Reading a minibinder's interface with a DUF1643 protein

The surface this binder covers combines arginine side chains, exposed loop backbone and a small hydrophobic patch. It belongs to a DUF1643 domain-containing protein from Actinomycetota, and the 63-residue binder meets it with its second and third helices and a long C-terminal loop.

Target sequence: MAVNQLRLLAVLLNPPRSTSGARTLGAVQRAAAVLGFGDLTIANLFADRTMDVIELNHLDSHSPWPANQSQIATQLSLADGVLAGWGVAGASGAFRCERARRAQWLYTAAAAAGHETIWMVGGEPRHPSRWHQFVADAHGRTPGGSFEERLAHVLVAVPTPAPAAGRTPLPAAVSPRAQLGEKRPTRPVARSL

Starting binder: SLLERIRDEFRQFRGSDDYDAYLQAYLRLTDAIGPSDELDREFYRLGAQFFPGEADYDDDDYR

Backbone model:
Amino acid sequence: MAVNQLRLLAVLLNPPRSTSGARTLGAVQRAAAVLGFGDLTIANLFADRTMDVIELNHLDSHSPWPANQSQIATQLSLADGVLAGWGVAGASGAFRCERARRAQWLYTAAAAAGHETIWMVGGEPRHPSRWHQFVADAHGRTPGGSFEERLAHVLVAVPTPAPAAGRTPLPAAVSPRAQLGEKRPTRPVARSL
Amino acid sequence: SLLERIRDEFRQFRGSDDYDAYLQAYLRLTDAIGPSDELDREFYRLGAQFFPGEADYDDDDYR
């Protein structure tokens, strides 16, 4: 583990139901390691307490969306890179609409914090629970390889999406960094908000 | 049958604590027979049975 570790902020959908949440957590830890980030923080667009089985430092399980936004904005200012993974597949009803609204806020906040790119698997904010399906296809690489090897070929630094129509672009004021670290990555310990 | 082969590949992980090996079996099987909804469903379904500490996220595409 490097001394001055680069920090990845992974913004996902909602908290896991248990502290083991190992499918999603393990996938994001592998992505962080592959990209050379030695420190990982996990945030969620929905910090709903009904899924709150992870102990977080000061993240209140009752936090409303404005407080969650404030915490994410703080983490965006501290992060050296951002990964988006809240899902692309159809959610049902009002949840789908709200996910889209929060995602648009996240893009605006990331740009305001100076993140010119966001890491995505296959160029979309695919949820880590679905990454195994995506990397199962060749996607321009030789078939075979470990999950980590396949993931390395499909992690893309996508330009931070433009704000939706009717939003005013904010100037980038923070110095973003997207930097590869160690060649043989060590999986970082995640901090969840 | 194809479905039976899929199930046989995954059932060997009953009682296993090695999720990485289960994931690698999925990837090898997908390489051999191509991606399919059937393969994905069985991987998810048996994975939830064999690795119950791996709580599902609220993602309806697997259900």
């Amino acid at each position: 583990m490097a001394v001055n570790q680069l920090r990845l902020l992974a913004v996902l959908l909602n908290p896991p139901r248990s502290t083991s949440g190992a499918r999603t957590l393990g996938a994001v830890q592998r992505a962080a390691a592959v990209l050379g980030f030695g420190d990982l923080t996990i945030a969620n667009l929905f910090a709903d307490r009904t899924m709150d089985v992870i102990e977080l430092n000061h993240l209140d399980s009752h936090s409303p969306w404005p407080a969650n936004q404030s915490q994410i904005a703080t983490q965006l200012s501290l992060a050296d890179g951002v990964l988006a993974g809240w899902g692309v597949a159809g959610a049902s009803g009002a949840f789908r609409c709200e996910r889209a609204r929060r995602a648009q806020w996240l893009y605006t906040a990331a740009a305001a914090a100076g993140h010119e790119t966001i890491w995505m698997v296959g160029g979309e904010p695919r949820h880590p629970s679905r990454w195994h399906q995506f990397v199962a296809d060749a996607h321009g690489r030789t078939p075979g390889g470990s999950f980590e090897e396949r993931l390395a070929h499909v992690l893309v630094a996508v330009p931070t999406p433009a704000p939706a129509a009717g939003r005013t672009p904010l100037p980038a004021a923070v110095s973003p960094r997207a930097q590869l670290g160690e060649k043989r990555p060590t999986r970082p310990v995640a901090r969840s908000l | 049958s194809l479905l039976e082969r899929i199930r046989d590949e995954f059932r060997q992980f009953r009682g296993s604590d090695d999720y990485d090996a289960y994931l690698q079996a999925y990837l090898r099987l997908t390489d051999a027979i191509g991606p399919s909804d059937e393969l994905d469903r069985e991987f998810y379904r048996l994975g939830a049975q064999f690795f119950p500490g791996e709580a599902d996220y609220d993602d309806d595409d697997y259900r």

Nothing here is measured: both the complexes and the effects on binding are computed predictions. Substitutions always refer to the binder, and each round is compared with the best design so far.

Q: Round 1 makes G53E and Y57W in the binder's loop. Gly53 hydrogen-bonds through its backbone to target Ser20, and Tyr57 rests on target Asn14. Is this variant predicted to be a stronger binder than the starting design?

A: Yes, stronger, and both substitutions are kept. The binder shifts: Glu53 retains the bond to Ser20, Trp57 lies against target Arg23, and binder Ala55 meets target Ser20 and Gly21. An indole ring suits arginine's flat, charged end, though either substitution could explain the gain.

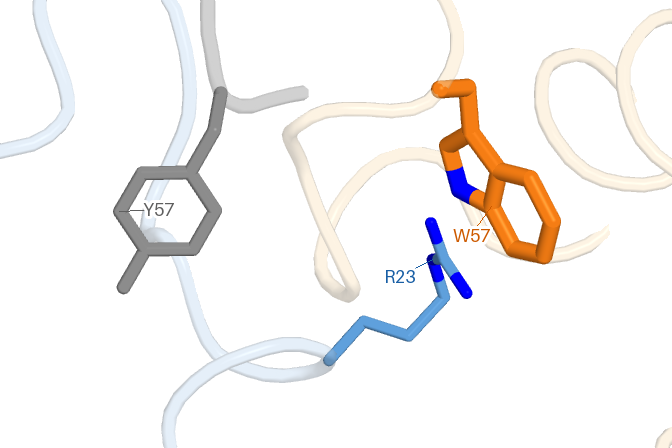
Y57W beside target Arg23 in overlaid designs, with the old side chain gray, the new one orange and target residues blue. Here and below, any dashes link polar atoms that lie close in one sampled model; a bond that most other predictions lack is treated as absent in the text.

Q: Round 2 makes Y19T and L27Y in the second helix. Tyr19 leans on target Arg23, while Leu27 nestles among target Ala136, Phe147 and Arg150. Would the modelled complex be more or less stable?

A: Much less stable, with no reliable placement of the binder. Tyrosine may be too bulky for the leucine's niche, or threonine too short to reach Arg23.

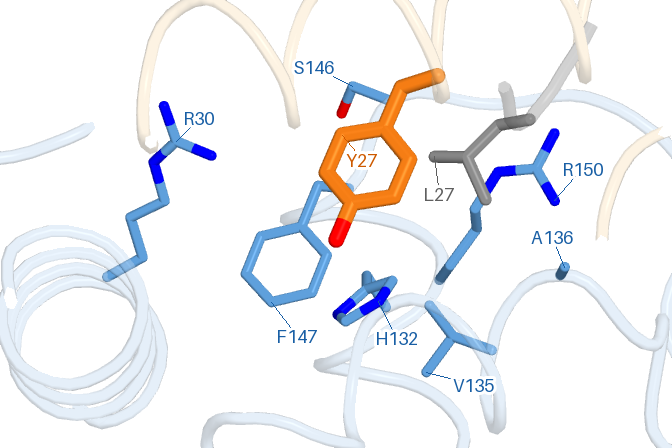
L27Y near target Ala136, Phe147 and Arg150.

Q: Round 3 makes L27M alone, replacing the same leucine against target Ala136, Phe147 and Arg150. Would adopting this variant be expected to improve our hit?

A: No, it is a large setback, and the docking becomes uncertain. Methionine is also hydrophobic, so leucine's compact, branched shape probably matters.

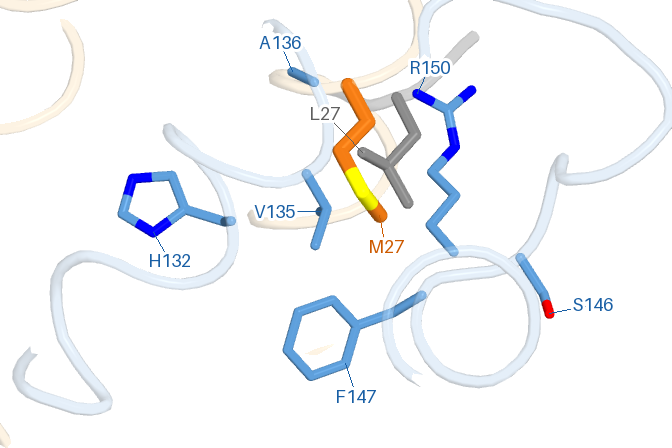
L27M near target Val135, Ala136, Phe147 and Arg150.

Q: Round 4 makes D20N and Y26F. Asp20 forms salt bridges with target Arg30 and Arg187, and Tyr26 lies on target His132 and Ala136. Do these substitutions strengthen predicted binding?

A: No, it gets far weaker, and no dependable arrangement emerges. Asparagine gives up the charge that attracts arginine and phenylalanine gives up a hydroxyl; either loss could be responsible.

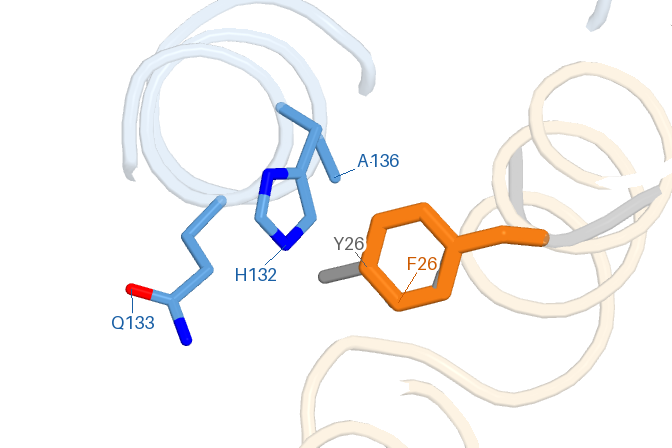
Y26F in overlaid designs, near target His132, Gln133 and Ala136.

Q: Round 5 makes F43L and Y44Q in the third helix. Phe43 touches target His132. Tyr44 rests on target Arg130 and His132 and hydrogen-bonds to Arg23, Arg130 and the Ser129 backbone. Is this variant predicted to bind more strongly?

A: No, much more weakly, and its position is unresolved. Removing neighboring aromatic rings together may leave too little support around His132.

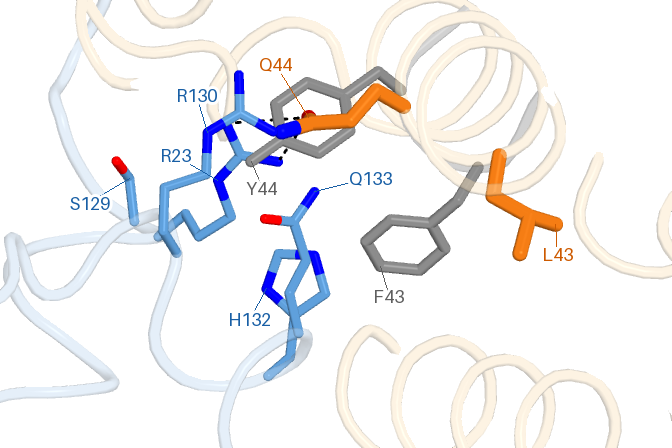
F43L and Y44Q near target Arg23, Arg130 and His132.

Q: Round 6 makes D20Q and D31S. Asp20 pairs with target Arg30 and Arg187. Asp31 pairs with target Arg150, touches Pro143 and hydrogen-bonds to the Gly144 backbone. Would the computed complex gain or lose stability?

A: It loses a great deal, leaving no trustworthy binding mode. Neutral side chains cannot form salt bridges, which is a likely cause, although the two positions are not tested separately.

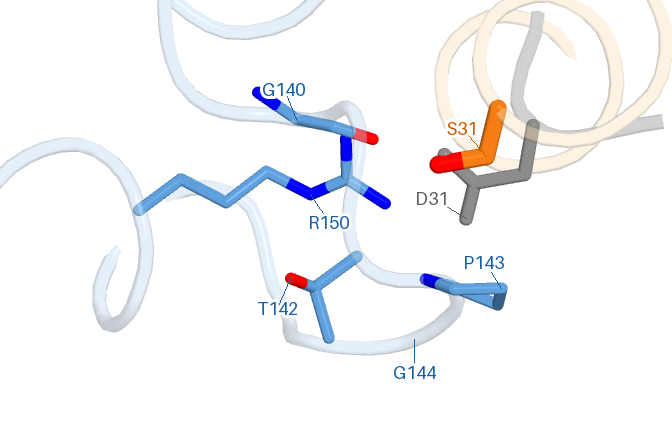
D31S in overlaid designs, near target Pro143, Gly144 and Arg150.

Q: Round 7 makes T30S. Thr30, in the second helix, sits against target Ala136. Would switching to this variant improve our hit in the predictions?

A: Yes, it is an improvement and is carried forward. Ser30 only grazes Ala136, and binder Leu23 now reaches target His132, while binder Asp31 loses its bond to Gly144. Removing a methyl group may let the helix settle more comfortably.

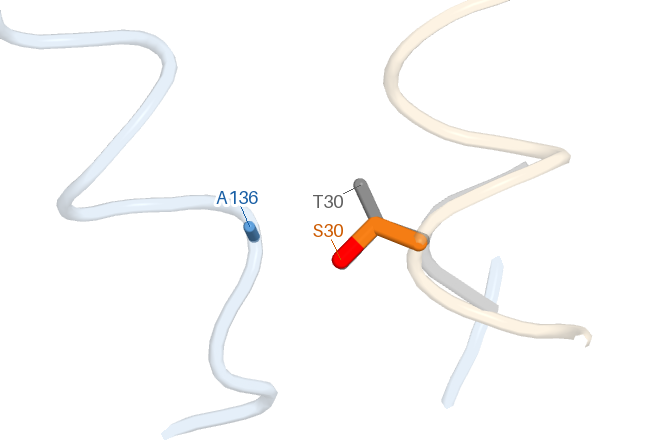
T30S beside target Ala136.

Q: Round 8 makes D31N and E53A. Asp31 has a salt bridge with target Arg150, and the backbone of Glu53 bonds to target Ser20. Does this pair strengthen modelled binding?

A: No, binding weakens sharply, and the binder cannot be placed with confidence. Asparagine keeps roughly aspartate's shape without its charge, which points toward the salt bridge, but E53A also removes an acid and may contribute.

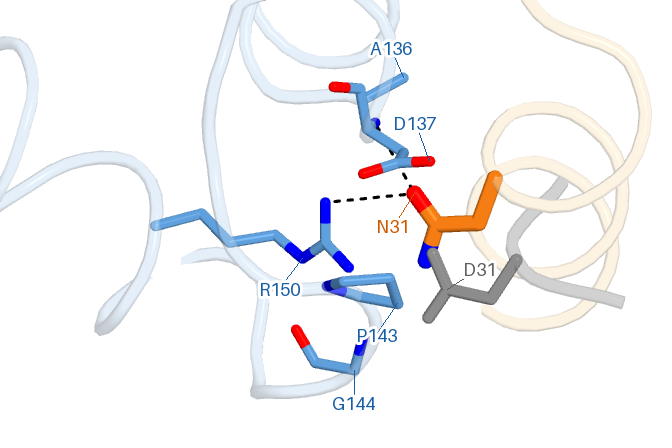
D31N near target Gly144 and Arg150.

Q: Round 9 makes E53F alone, at the loop residue whose backbone bonds to target Ser20. Is this variant expected to be a stronger binder than the best design so far?

A: No, far weaker. Phe53 scarcely meets Ser20, and binder Ala55 leaves target Thr19, though binder Tyr62 gains contact with target Ala89. The ring finds little to cover and may unsettle the loop.

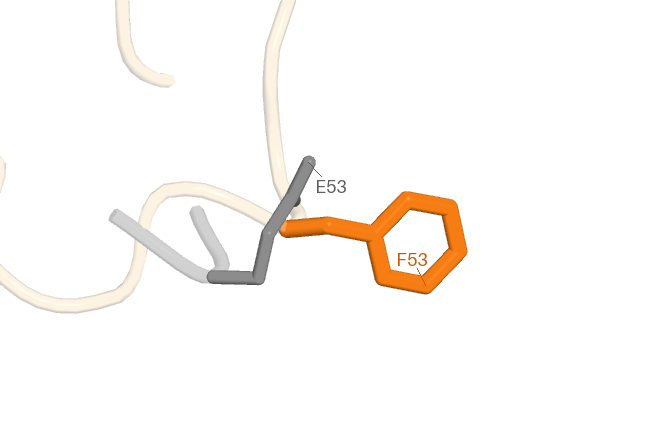
E53F, with no target residue near enough to be drawn.

Q: Round 10 makes Y44D and D61H. Tyr44 lies on target Arg130 and His132, hydrogen-bonding to Arg130 and the Ser129 backbone. Asp61, in the loop, has no lasting target contact. Would the predicted complex be more or less stable?

A: More stable, so both substitutions stay. Asp44 forms salt bridges with target Arg23 and Arg130, while His61 just brushes target Gly90. Binder Asp31 regains its bond to Gly144, and binder Tyr19 loses one to Arg23. An acid between arginines is the likelier source of the gain, though it is not tested alone.

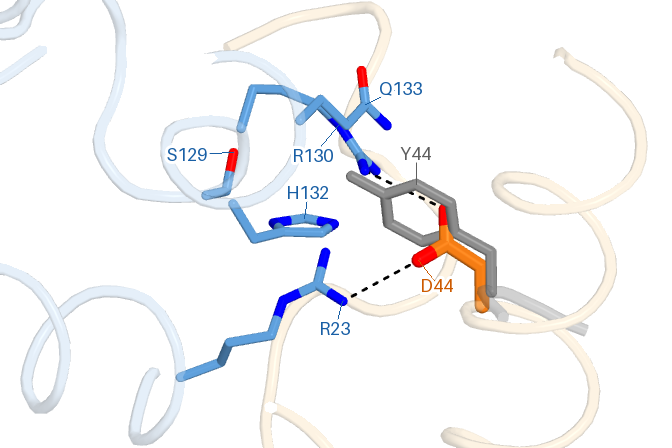
Y44D near target Arg23, Arg130 and His132.

Q: Round 11 makes L23S. Leu23, in the second helix, presses against target His132 and Phe147. Would taking this variant be predicted to improve our hit?

A: No, it is a major setback, with no convincing docked arrangement. Small, polar serine presumably cannot cover those rings as leucine does.

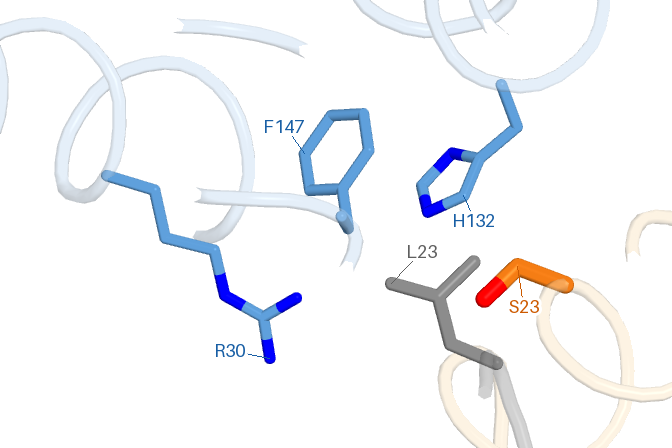
L23S near target Arg30, His132 and Phe147.

Q: Round 12 makes E53L, again replacing the glutamate whose backbone bonds to target Ser20. Does it strengthen computed binding?

A: No, binding gets weaker. The backbone of Leu53 bonds to target Thr19 instead, binder Asp56 loses its salt bridge with target Arg23, and binder Arg63 comes close to the like-charged target Arg130. As with phenylalanine, a hydrophobic replacement seems to disturb the loop.

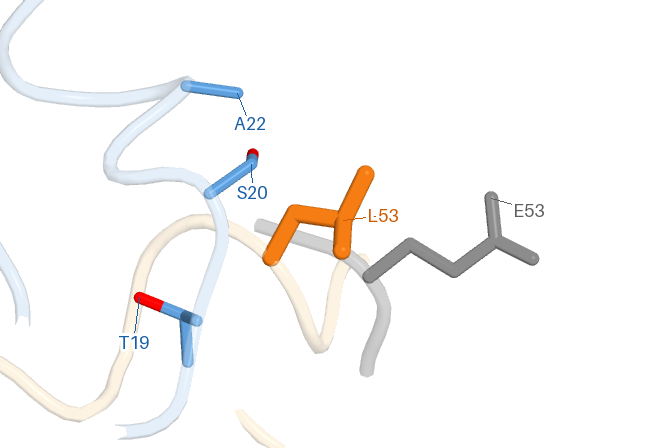
E53L near target Thr19, Ser20 and Ala22.

Q: Round 13 makes S30I and D44A. Ser30 lightly touches target Ala136, and Asp44 bridges target Arg23 and Arg130. Is this variant a stronger binder in the model?

A: No, much weaker. Ile30 makes fuller contact with Ala136, but Ala44 has no steady partner. The lost salt bridges probably hurt, and added bulk at position 30 may too, given that serine outperforms threonine there.

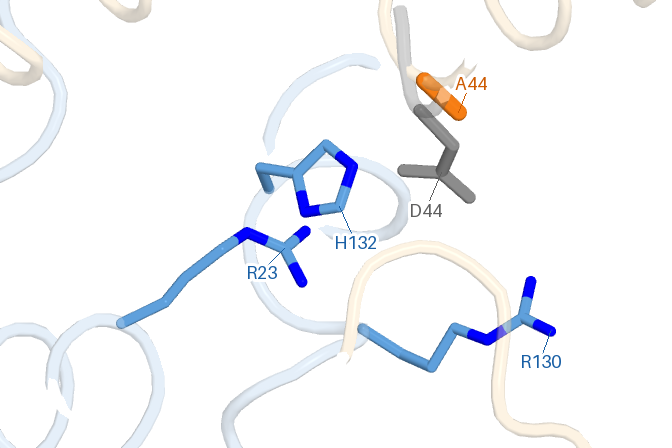
D44A near target Arg23, Arg130 and His132.

Q: Round 14 makes D40H. Asp40, in the third helix, rests against target Gln133. Would the complex be expected to become more or less stable?

A: Far less stable. The binder adopts a different pose, with His40 against target Ala138. A larger side chain without negative charge may not fit the original arrangement.

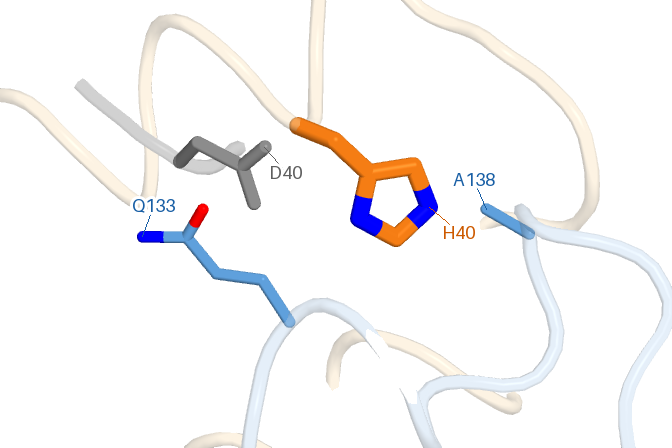
D40H near target Gln133 and Ala138.

Q: Round 15 makes D40E and E53Q. Asp40 touches target Gln133, and Glu53 bonds through its backbone to target Ser20. Would this exchange improve our hit, as modelled?

A: No, it is a setback. Glu40 hydrogen-bonds to target His132 and Gln133, and Gln53 keeps the Ser20 bond, but binder Leu23 loses contact with His132. The longer acid may disturb that packing, or the charge at position 53 may be missed. Extra hydrogen bonds do not guarantee a better interface.

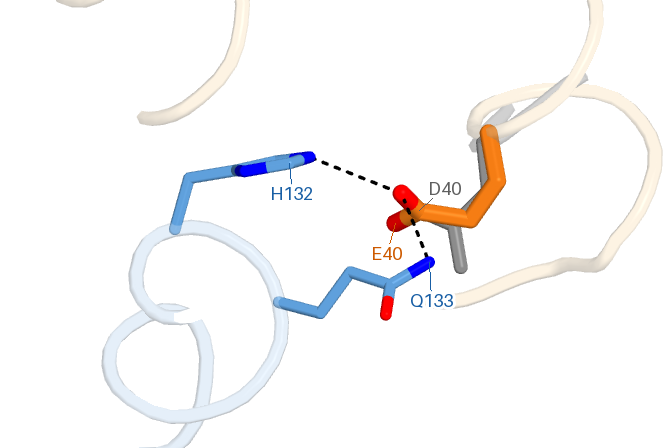
D40E beside target His132 and Gln133.

Q: Round 16 makes E54Y. Glu54, in the loop, hydrogen-bonds to the backbone of target Arg23. Does the substitution strengthen predicted binding?

A: Yes, it does, and it is kept. Tyr54 lies across target Ala22 and Arg23 and bonds to Arg23 through its own backbone. Binder Asp56 trades its Arg23 salt bridge for packing against Gly21 and Arg23 and a hydrogen bond to Thr19. The broader contact apparently outweighs the loss of the binder's Tyr19 contact with Arg23 and Glu53 bond to Ser20.

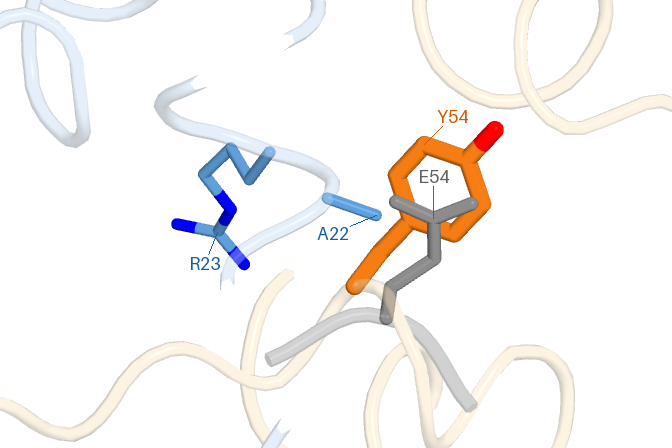
E54Y beside target Ala22 and Arg23.

Q: Round 17 makes L27G and D60E. Leu27 sits among target Val135, Ala136, Phe147 and Arg150, while Asp60 has no consistent target contact. Is this variant computed to bind more strongly?

A: No, far more weakly, and where it would sit is unclear. Glycine removes the packing side chain and tends to destabilize helices, making it the likelier cause.

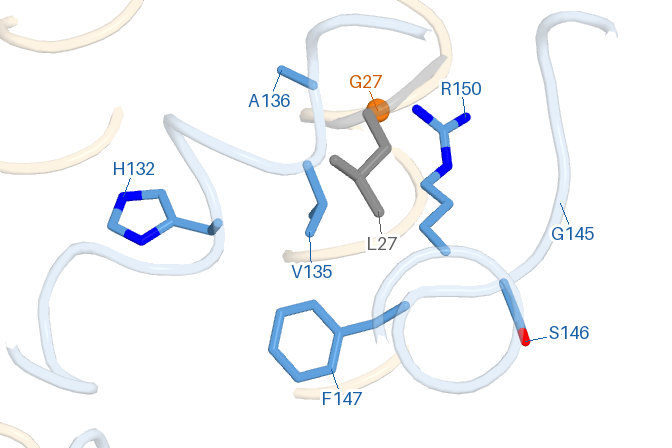
L27G in overlaid designs, near target Val135, Ala136, Phe147 and Arg150.

Q: Round 18 makes L27M and F43M. Leu27 contacts target Val135, Ala136, Phe147 and Arg150, and Phe43 contacts target His132. Would the modelled complex be more or less stable?

A: Much less stable. Met27 reaches His132 but loses Phe147, Met43 has no steady contact, and binder Leu23 leaves His132. New hydrogen bonds elsewhere do not compensate. As round 3 suggests, flexible methionine seems a poor match for this patch.

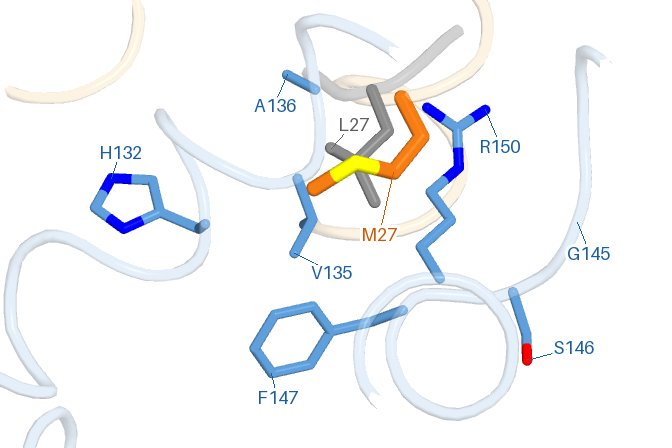
L27M near target His132, Val135, Ala136, Phe147 and Arg150.

The best design overall comes from round 16. It carries T30S, Y44D, G53E, E54Y, Y57W and D61H, has a confidently modelled interface, and is predicted to bind far better than the starting design.

Final binder: SLLERIRDEFRQFRGSDDYDAYLQAYLRLSDAIGPSDELDREFDRLGAQFFPEYADWDDDHYR

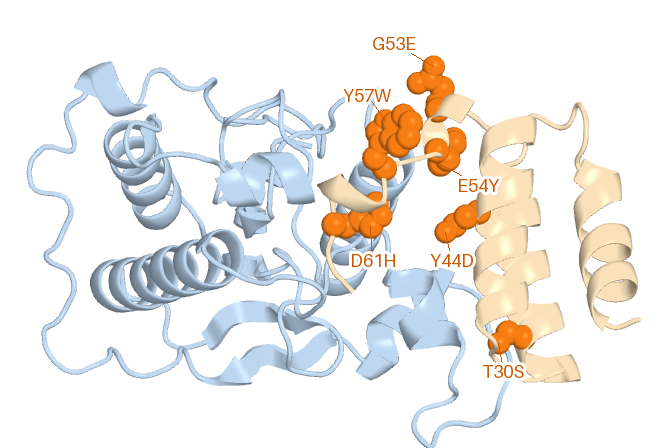
The final complex, with the target pale blue, the binder pale orange and the substituted side chains as orange spheres.

What does this target want from a binder? The predictions favor leucines at binder positions 23 and 27, covering the target patch of His132, Val135, Ala136 and Phe147. Tyr26 and Phe43 pack alongside, though neither is tested alone. Small serine suits position 30, and short aspartate suits position 40 beside target Gln133.

Around that patch, the predictions favor acids facing arginines: binder Asp20 with target Arg30, Asp31 with Arg150, and Asp44 with Arg23 and Arg130, although the evidence comes from paired substitutions. In the binder's loop, they favor tyrosine at 54 over target Ala22 and Arg23, and glutamate at 53, whose advantage its backbone contacts do not fully explain. They argue against reshaping or shrinking the leucines, neutralizing those acids, and placing histidine at 40 or large hydrophobic side chains at 53.